# Shaping a minibinder for a clostridial acetyltransferase

A tryptophan in a loop, with a broad ring to pack against and polar atoms for hydrogen bonds, was the most distinctive residue of this site. The target was ribosomal-protein-alanine N-acetyltransferase from Clostridia, and its partner was a 69-residue minibinder.

Target sequence: MSGTVELTTDRLILRRHQPEDAAVLFEILGSDPQMFEYSGWNPYQTKEKAAETIETFIKSYDDPHFYGWGIVNKGKLVGTIGAYDYDADKNQIEIGMSIDRASWGQGFATEALIVVLHYLTEDENIQAVTGWCASDNIGSLKAMEKAGMKRIRLEKEALTINHRMFDKLIFEYTS

Starting binder: GIDFQPIGQAVIVVWRDKKDGEEKFLQVPFYRVKDFIDAKNDEERRKVLERLKKEKPELYRILKEGYFD

Predicted starting complex, target first:
């Protein structure tokens, strides 16, 4: 396994995080309450939290099983994408991402998913990649479908996020 | 000791492996560890560990060793 190698698409560079990313992620993700409506978790809530998060990324890149990218468009950091929770018995990993709300509607989530799914399955020899979203998170479910992931399961009332219950949609991409 | 460092939609679990003394890292989705982190006392943390044991035995061992042992 080669871990977090740089990946490139027509419009995106997926690269390892760097110290300067902390202030940007605090500003574009951490300060926007809508970014965490469906996750219930804000790792960039303060400048200090964002700096801790980025330091953890940087310390983790020597691990060839670590997958954590910043998503860059036209020189601007617009989000993050990573893969985690590897299951050796199933040769299966989970993928997750966050895209800056100002950058929504441009297909960046789909474009990033496509290149990472290809890398994980073709170059890293992972058999299956899973993702999930709350059933009413239309943006996430469309991005996963457009990237070629298939809806494989609905788990009713499986998520409690910010004191609200949601159904959980499970998606899978196979090689 | 054990530490939980947020990273996007995931958490990096950080612990020092007793076998070799090296700092180790495991990235997991936040929902895997949320109940453990948010538990109000060690009795509740042990209940969370028992639920993890079957699904994620490696994570179970890391949390048990890093927090309790």
């Amino acid at each position: 396994m080669s871990g977090t190698v740089e990946l490139t698409t027509d419009r995106l560079i997926l690269r390892r995080h760097q110290p300067e990313d902390a202030a940007v992620l605090f500003e574009i993700l951490g300060s926007d309450p809508q970014m965490f409506e469906y996750s219930g978790w804000n790792p960039y809530q303060t400048k200090e939290k964002a700096a801790e998060t980025i330091e953890t990324f940087i310390k983790s890149y020597d691990d060839p099983h670590f997958y954590g990218w910043g998503i860059v468009n036209k020189g601007k950091l617009v989000g993050t994408i990573g893969a985690y929770d590897y299951d050796a018995d199933k040769n299966q990993i989970e993928i997750g991402m966050s895209i800056d709300r100002a950058s929504w509607g441009q297909g960046f989530a789909t474009e990033a998913l496509i290149v990472v799914l290809h890398y994980l399955t073709e170059d890293e020899n992972i058999q299956a990649v899973t993702g999930w979203c709350a059933s009413d998170n239309i943006g996430s479910l469309k991005a996963m479908e457009k990237a070629g992931m298939k809806r494989i399961r609905l788990e009713k009332e499986a998520l409690t996020i910010n004191h609200r219950m949601f159904d959980k949609l499970i998606f899978e991409y196979t090689s | 000791g054990i530490d939980f460092q947020p990273i996007g939609q995931a958490v990096i679990v950080v612990w020092r492996d007793k076998k070799d003394g090296e700092e180790k890292f495991l990235q997991v989705p936040f929902y895997r560890v949320k109940d453990f982190i948010d538990a109000k006392n060690d009795e509740e943390r042990r209940k969370v560990l028992e639920r993890l044991k079957k699904e994620k035995p490696e994570l179970y061992r890391i949390l048990k060793e890093g927090y309790f042992d």

At the start, binder P6, V11 and F30 rested against that tryptophan, W41, while the binder's third strand ran beside target Y84 and D85. All structures and binding changes here were computed rather than measured, and reflect how a prediction judged each variant's interface.

## Design 1: F25R and R32Y

Together, F25R and R32Y were predicted to bind better than the start. On the binder's third strand, F25 had grazed target K59, S60 and D63, and the arginine only brushed S60. In the first helix, R32Y gave up a salt bridge to target D85 for a faint contact.

Those changes did not explain the gain. It may have arisen elsewhere, as binder Q9 now met target Y84 and binder F30 reached target S39 and W132, although binder Q5 let go of target T56. This design became the running best.

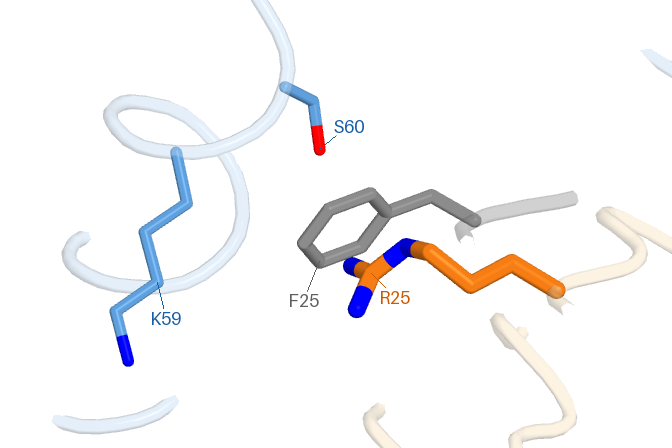
F25R beside target K59 and S60, with the old side chain in gray, the new one in orange and target residues in blue. Throughout, dashed lines are the polar contacts of just the one model drawn; a bond that most other predictions lack is treated as absent in the text.

## Design 2: P6Y and G8V

The pair P6Y and G8V came out far behind the running best in the prediction. P6, on the binder's first strand, had leaned on target W41, and G8 in the following loop had hydrogen-bonded to it through the backbone. The variant could not be placed reliably. Glycine permits backbone shapes that valine resists, so the loop may have been strained, though the bulky tyrosine could also have been responsible.

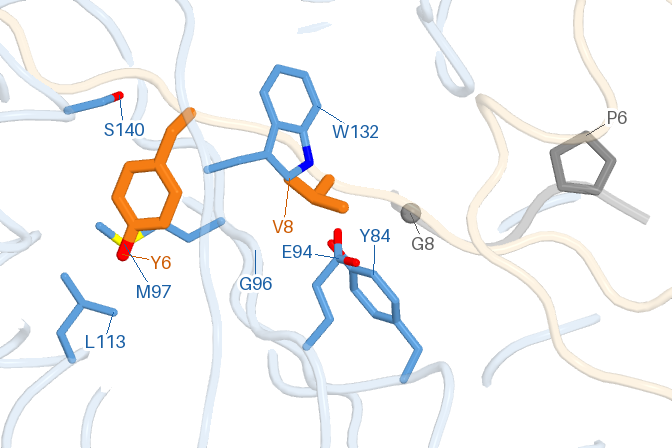
P6Y and G8V laid onto the earlier pose, with target Y84, E94, M97 and W132.

## Design 3: P6L, I12P, F30W and I37A

Combining P6L, I12P, F30W and I37A was expected to reduce affinity sharply. Binder P6, F30 and, faintly, I37 had all touched target W41, while binder I12 lay against target T56. No dependable binding geometry emerged. The substitutions may have disturbed the fit around the tryptophan, or proline, which lacks a backbone NH, may have disrupted the second strand.

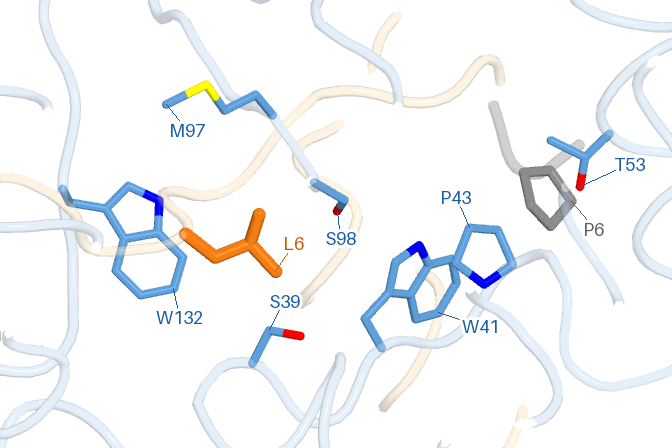
P6L overlaid on the earlier pose, with target S39, W41, P43 and T53.

## Design 4: Q27K and F30L

For Q27K with F30L, the predicted effect was strongly negative. Q27 on the binder's third strand had nestled against target F66 and Y84, and F30 in its first helix against target S39, W41 and W132. The new contacts were uncertain, but adding a charge beside aromatic rings and shrinking a packing side chain were both plausible costs.

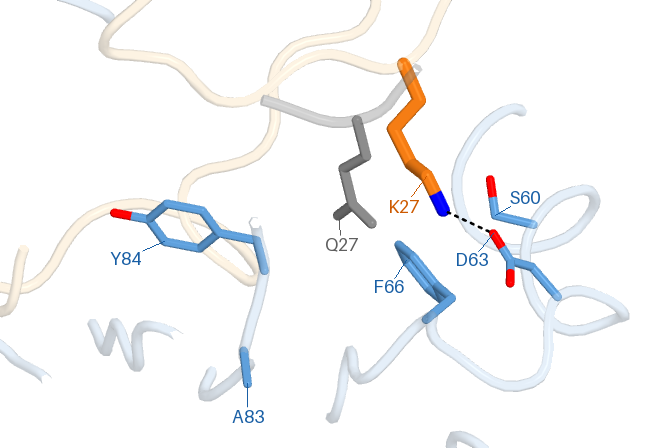
Q27K with target F66, A83 and Y84.

## Design 5: P29F and K56L

P29F and K56L were predicted to diminish binding greatly. Binder P29, on the third strand, had sat against target Y84 and D85, and the binder's loop residue K56 had formed a salt bridge with that aspartate. Leucine cannot replace such a charge pair, and phenylalanine may have crowded the strand, but the modelled complex was too uncertain to tell.

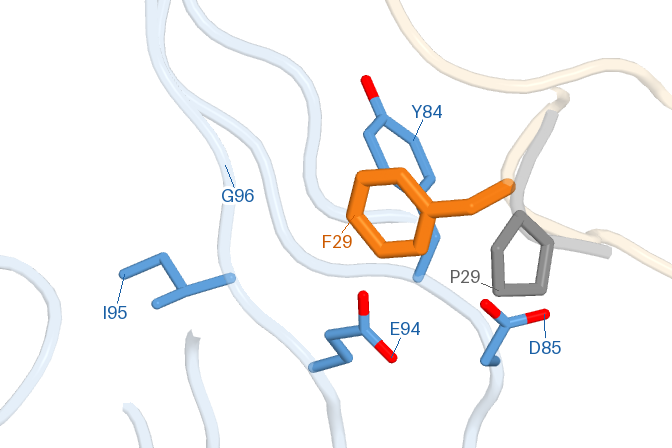
P29F with target Y84, D85 and E94.

## Design 6: I7L and R25K

With I7L and R25K, the design came out behind in the prediction. Leucine on the first strand kept isoleucine's target partners, T56, F57 and F66, while lysine lost arginine's light touch on target S60. Binder P6 also slipped off target W41, and binder Q27 off target F66, which may have outweighed new packing elsewhere. Design 1 remained the running best.

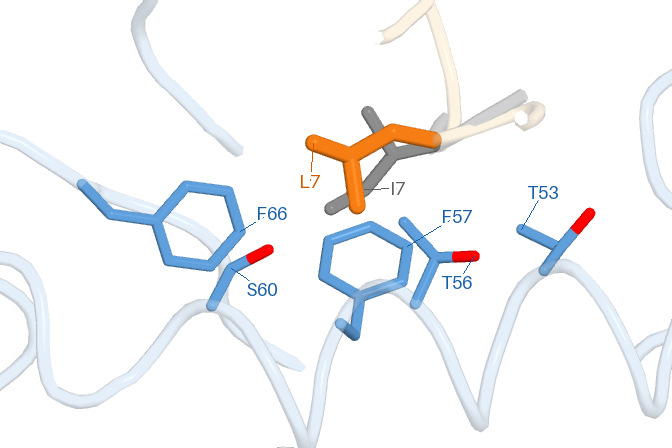
I7L with target T56, F57 and F66.

## Design 7: P6N, Q9N, P29K and E58R

The set P6N, Q9N, P29K and E58R was predicted to boost binding greatly. Binder N6 kept proline's packing against target W41 and added a hydrogen bond to it, plus a backbone bond to target Y44. In the binder's loop, Q9 had rested on target Y84 and G96, whereas the shorter N9 hydrogen-bonded to target S39, S98 and the backbone of M97.

The new positive charges found acidic partners. Binder K29 lay along target Y84 and W132 and formed a salt bridge with E94. In the third helix, where E58 had made no lasting contact, R58 paired with target D85 and bonded to the backbone of Y86. Better polar and charge matching probably helped, but the whole binder shifted, and no substitution could be credited alone. All four entered the running best.

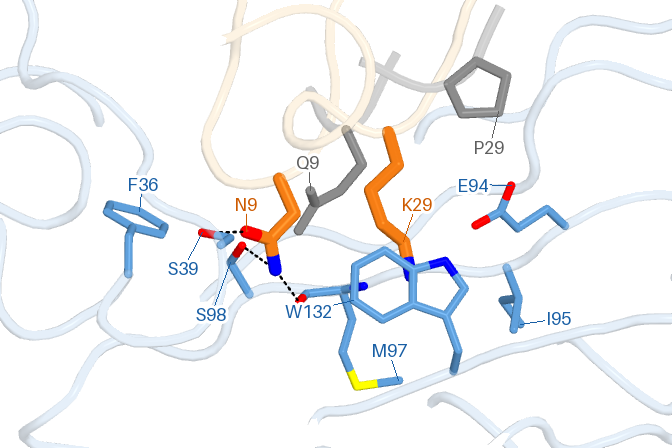
Q9N and P29K with target S39, E94, M97, S98 and W132.

## Design 8: R25Q, Y31S, D38E and E55K

A design carrying R25Q, Y31S, D38E and E55K was predicted to bind far worse. In the running best, binder R25 had contacted target K59 and S60, and binder D38 had hydrogen-bonded to target N42. Y31 in the binder's first helix had covered target W132, L159 and I161, while E55 in its second helix paired with target K168.

The variant had no trustworthy placement. Serine would leave most of that hydrophobic patch bare, and E55K would turn attraction into repulsion, so either may have contributed.

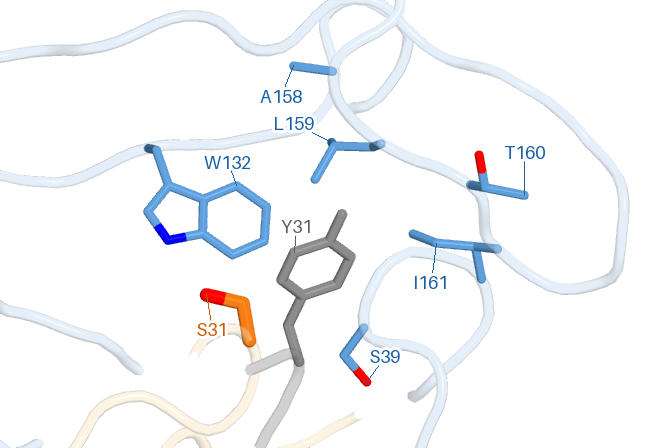
Y31S with target W132, L159 and I161.

## Design 9: I7L, D20T and K34Q

I7L, D20T and K34Q were expected to enhance affinity. Binder I7 had touched target H17, L25, T53, F57 and T80, of which leucine kept L25 and F57. In the first helix, K34Q stayed against target G40 but traded hydrogen bonds with G40 and N42 for one to the W41 backbone. Binder loop position 20 had no stable target contact before or after.

The contacts offered no clear cause. I7L had also appeared in design 6, which fell behind, so its value may have depended on the pose, or its companions may have decided both outcomes. This became the running best.

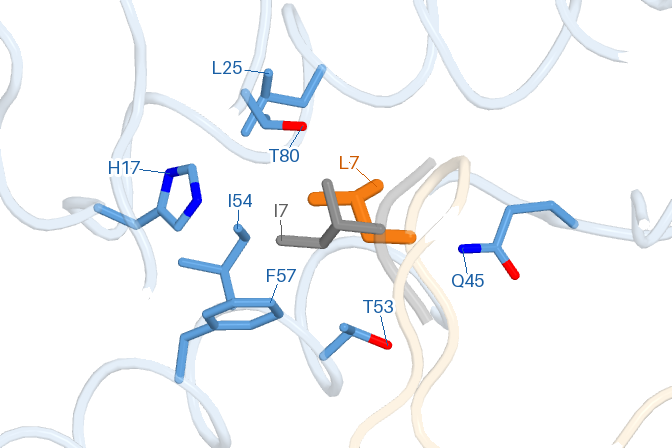
I7L with target H17, L25, T53, F57 and T80.

## Design 10: Q5E, N9L and V14N

The predicted effect of Q5E, N9L and V14N was heavily negative. On the first strand, Q5E exchanged hydrogen bonds to target T53 for a salt bridge with K59. N9L settled against target G96 and M97 without asparagine's bonds to M97 and S98, and V14N on the second strand lost a faint contact with target T56. The binder shifted, and the new contacts apparently failed to repay the lost hydrogen bonds.

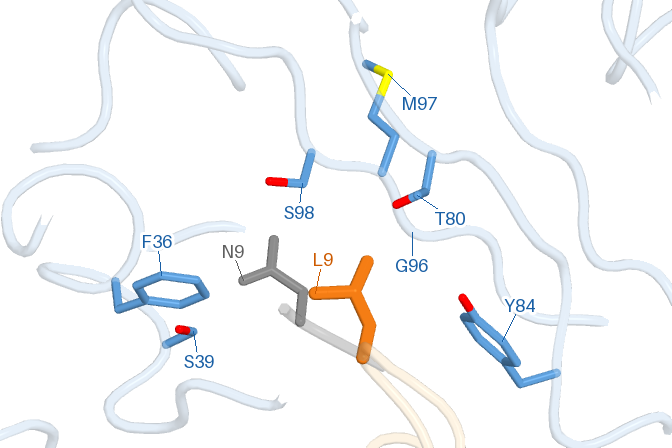
N9L with target F36, G96, M97 and S98.

## Design 11: I12L, L26D and Y31M

I12L, L26D and Y31M left the design far behind in the prediction. Binder I12 had fitted against target T56, F57 and F66, binder L26 against target D85, and binder Y31 against target W132, L159 and I161. No convincing complex formed in the model. An aspartate on the third strand could have repelled D85, and the other substitutions may have spoiled the hydrophobic fit.

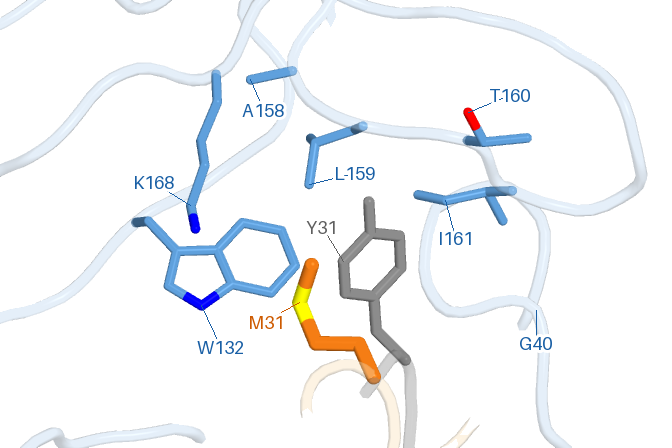
Y31M with target W132, L159 and I161.

## Design 12: G8K and N9Y

G8K plus N9Y was expected to reduce affinity substantially. In the binder's loop, glycine had only skimmed target L29 and F36, whereas lysine pressed against G30, F36 and Y44. Tyrosine met target S39, G96 and M97 but lost asparagine's hydrogen bonds. As in design 10, packing seemed a poor replacement for those bonds, though the loss of glycine may also have mattered.

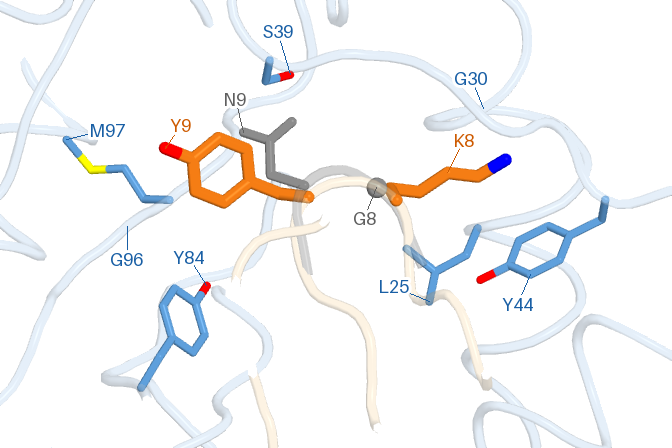
N9Y and G8K with target G30, S39, Y44, G96 and M97.

## Design 13: L7F, Q27E, Y31K and E55I

Together, L7F, Q27E, Y31K and E55I were predicted to diminish binding severely. Binder L7 had touched target L25 and F57, and binder Q27 had hydrogen-bonded to the backbones of target Y67 and D85. Y31K put a charge where a ring had covered hydrophobic surface, and E55I removed the partner of target K168. With the variant's position unresolved, these possible costs could not be separated.

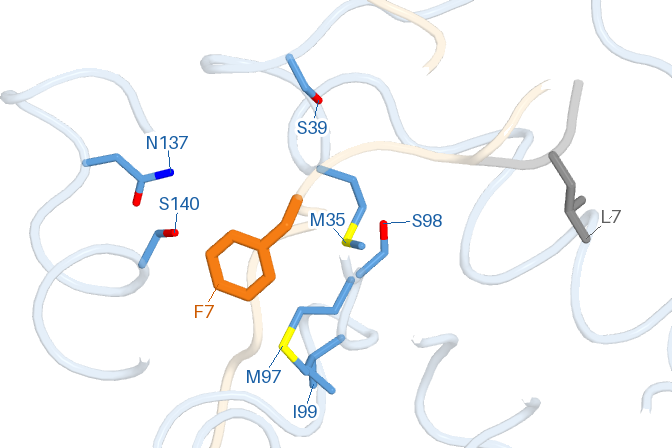
L7F laid onto the earlier pose, with target M35, S39, M97 and S98.

## Design 14: N6V, F30Y and Y32D

The design with N6V, F30Y and Y32D was predicted to bind worse. Binder V6 kept the backbone bonds to target Q45 and T53, and binder Y30 kept the packing on target G40, W41 and N42. The clearest change was at binder position 32, where tyrosine had hydrogen-bonded to target E94 and W132 and aspartate now put a negative charge near E94. That repulsion was a likely contributor.

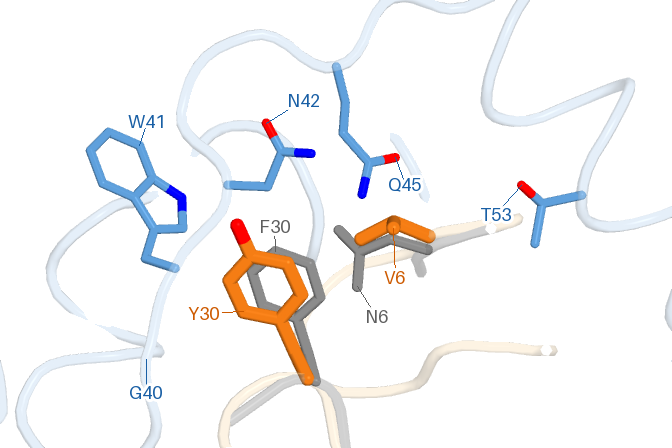
F30Y and N6V with target G40, W41, N42, Q45 and T53.

## Design 15: K29Y and F30M

K29Y and F30M had a negative predicted effect. Tyrosine preserved lysine's packing against target Y84, E94 and W132, but not its salt bridge. Methionine touched target S39 and G40, giving up phenylalanine's contact with W41 and N42. Either loss could have accounted for the result.

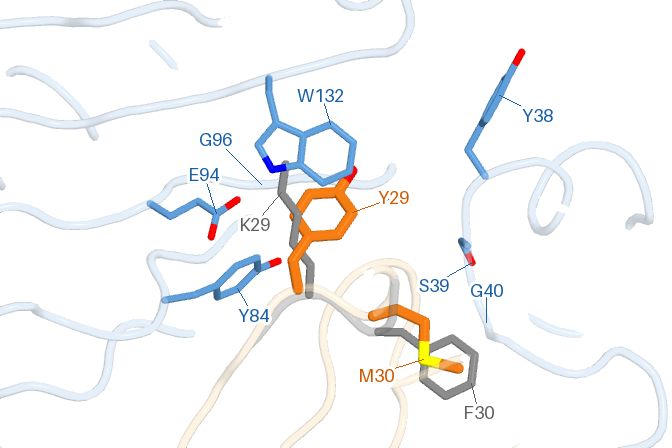
K29Y and F30M with target S39, G40, Y84, E94 and W132.

## Design 16: L26Y, Y31T and Q34E

In the prediction, L26Y, Y31T and Q34E came out far behind. Binder L26 had lain against target D85, binder Y31 over the patch around target W132, and binder Q34 along target G40 and W41. The new arrangement was unreliable, but threonine may have been too small to stand in for the ring.

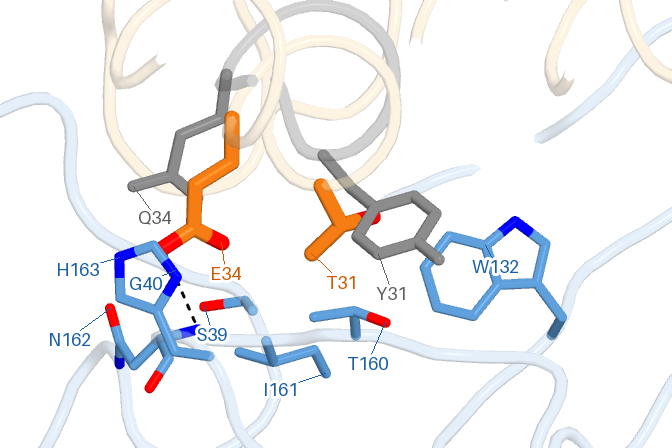
Y31T and Q34E with target G40, W132, T160 and I161.

## The overall best

Design 9 was the overall best, with a confidently modelled interface, and was predicted to bind far better than the start. It carried P6N, I7L, Q9N, D20T, F25R, P29K, R32Y, K34Q and E58R.

Final binder: GIDFQNLGNAVIVVWRDKKTGEEKRLQVKFYYVQDFIDAKNDEERRKVLERLKKEKPRLYRILKEGYFD

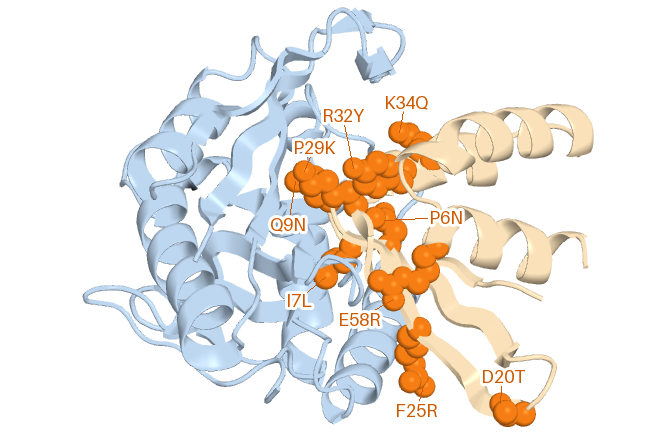
The final complex, with the target in pale blue, the binder in pale orange and side chains that differ from the start as orange spheres.

## What this target wants from a binder

Substitutions always came in groups, so preferences at single positions remain inferences. The predictions favored positive charges facing target D85 and E94, supplied by binder K29, K56 and R58, with a neutral hydrogen-bonding Y32 alongside. Target K168 was matched by an acid at binder position 55.

They also favored aromatic rings in the binder's first helix, with F30 on the target's W41 loop and Y31 on target W132, L159 and I161. Every design that replaced either ring fell behind. Aliphatic side chains at binder positions 7 and 12 suited the surface around target F57. Amides at binder positions 5, 9 and 27 supplied hydrogen bonds, notably from N9 to target M97 and S98, while binder N6 bonded through the backbone.

The changes to avoid, by these predictions, were acids near target D85 and E94, larger residues in place of binder G8, charges at binder position 27, and bulky or hydrophobic side chains that gave up the polar contacts of binder N9 and K29.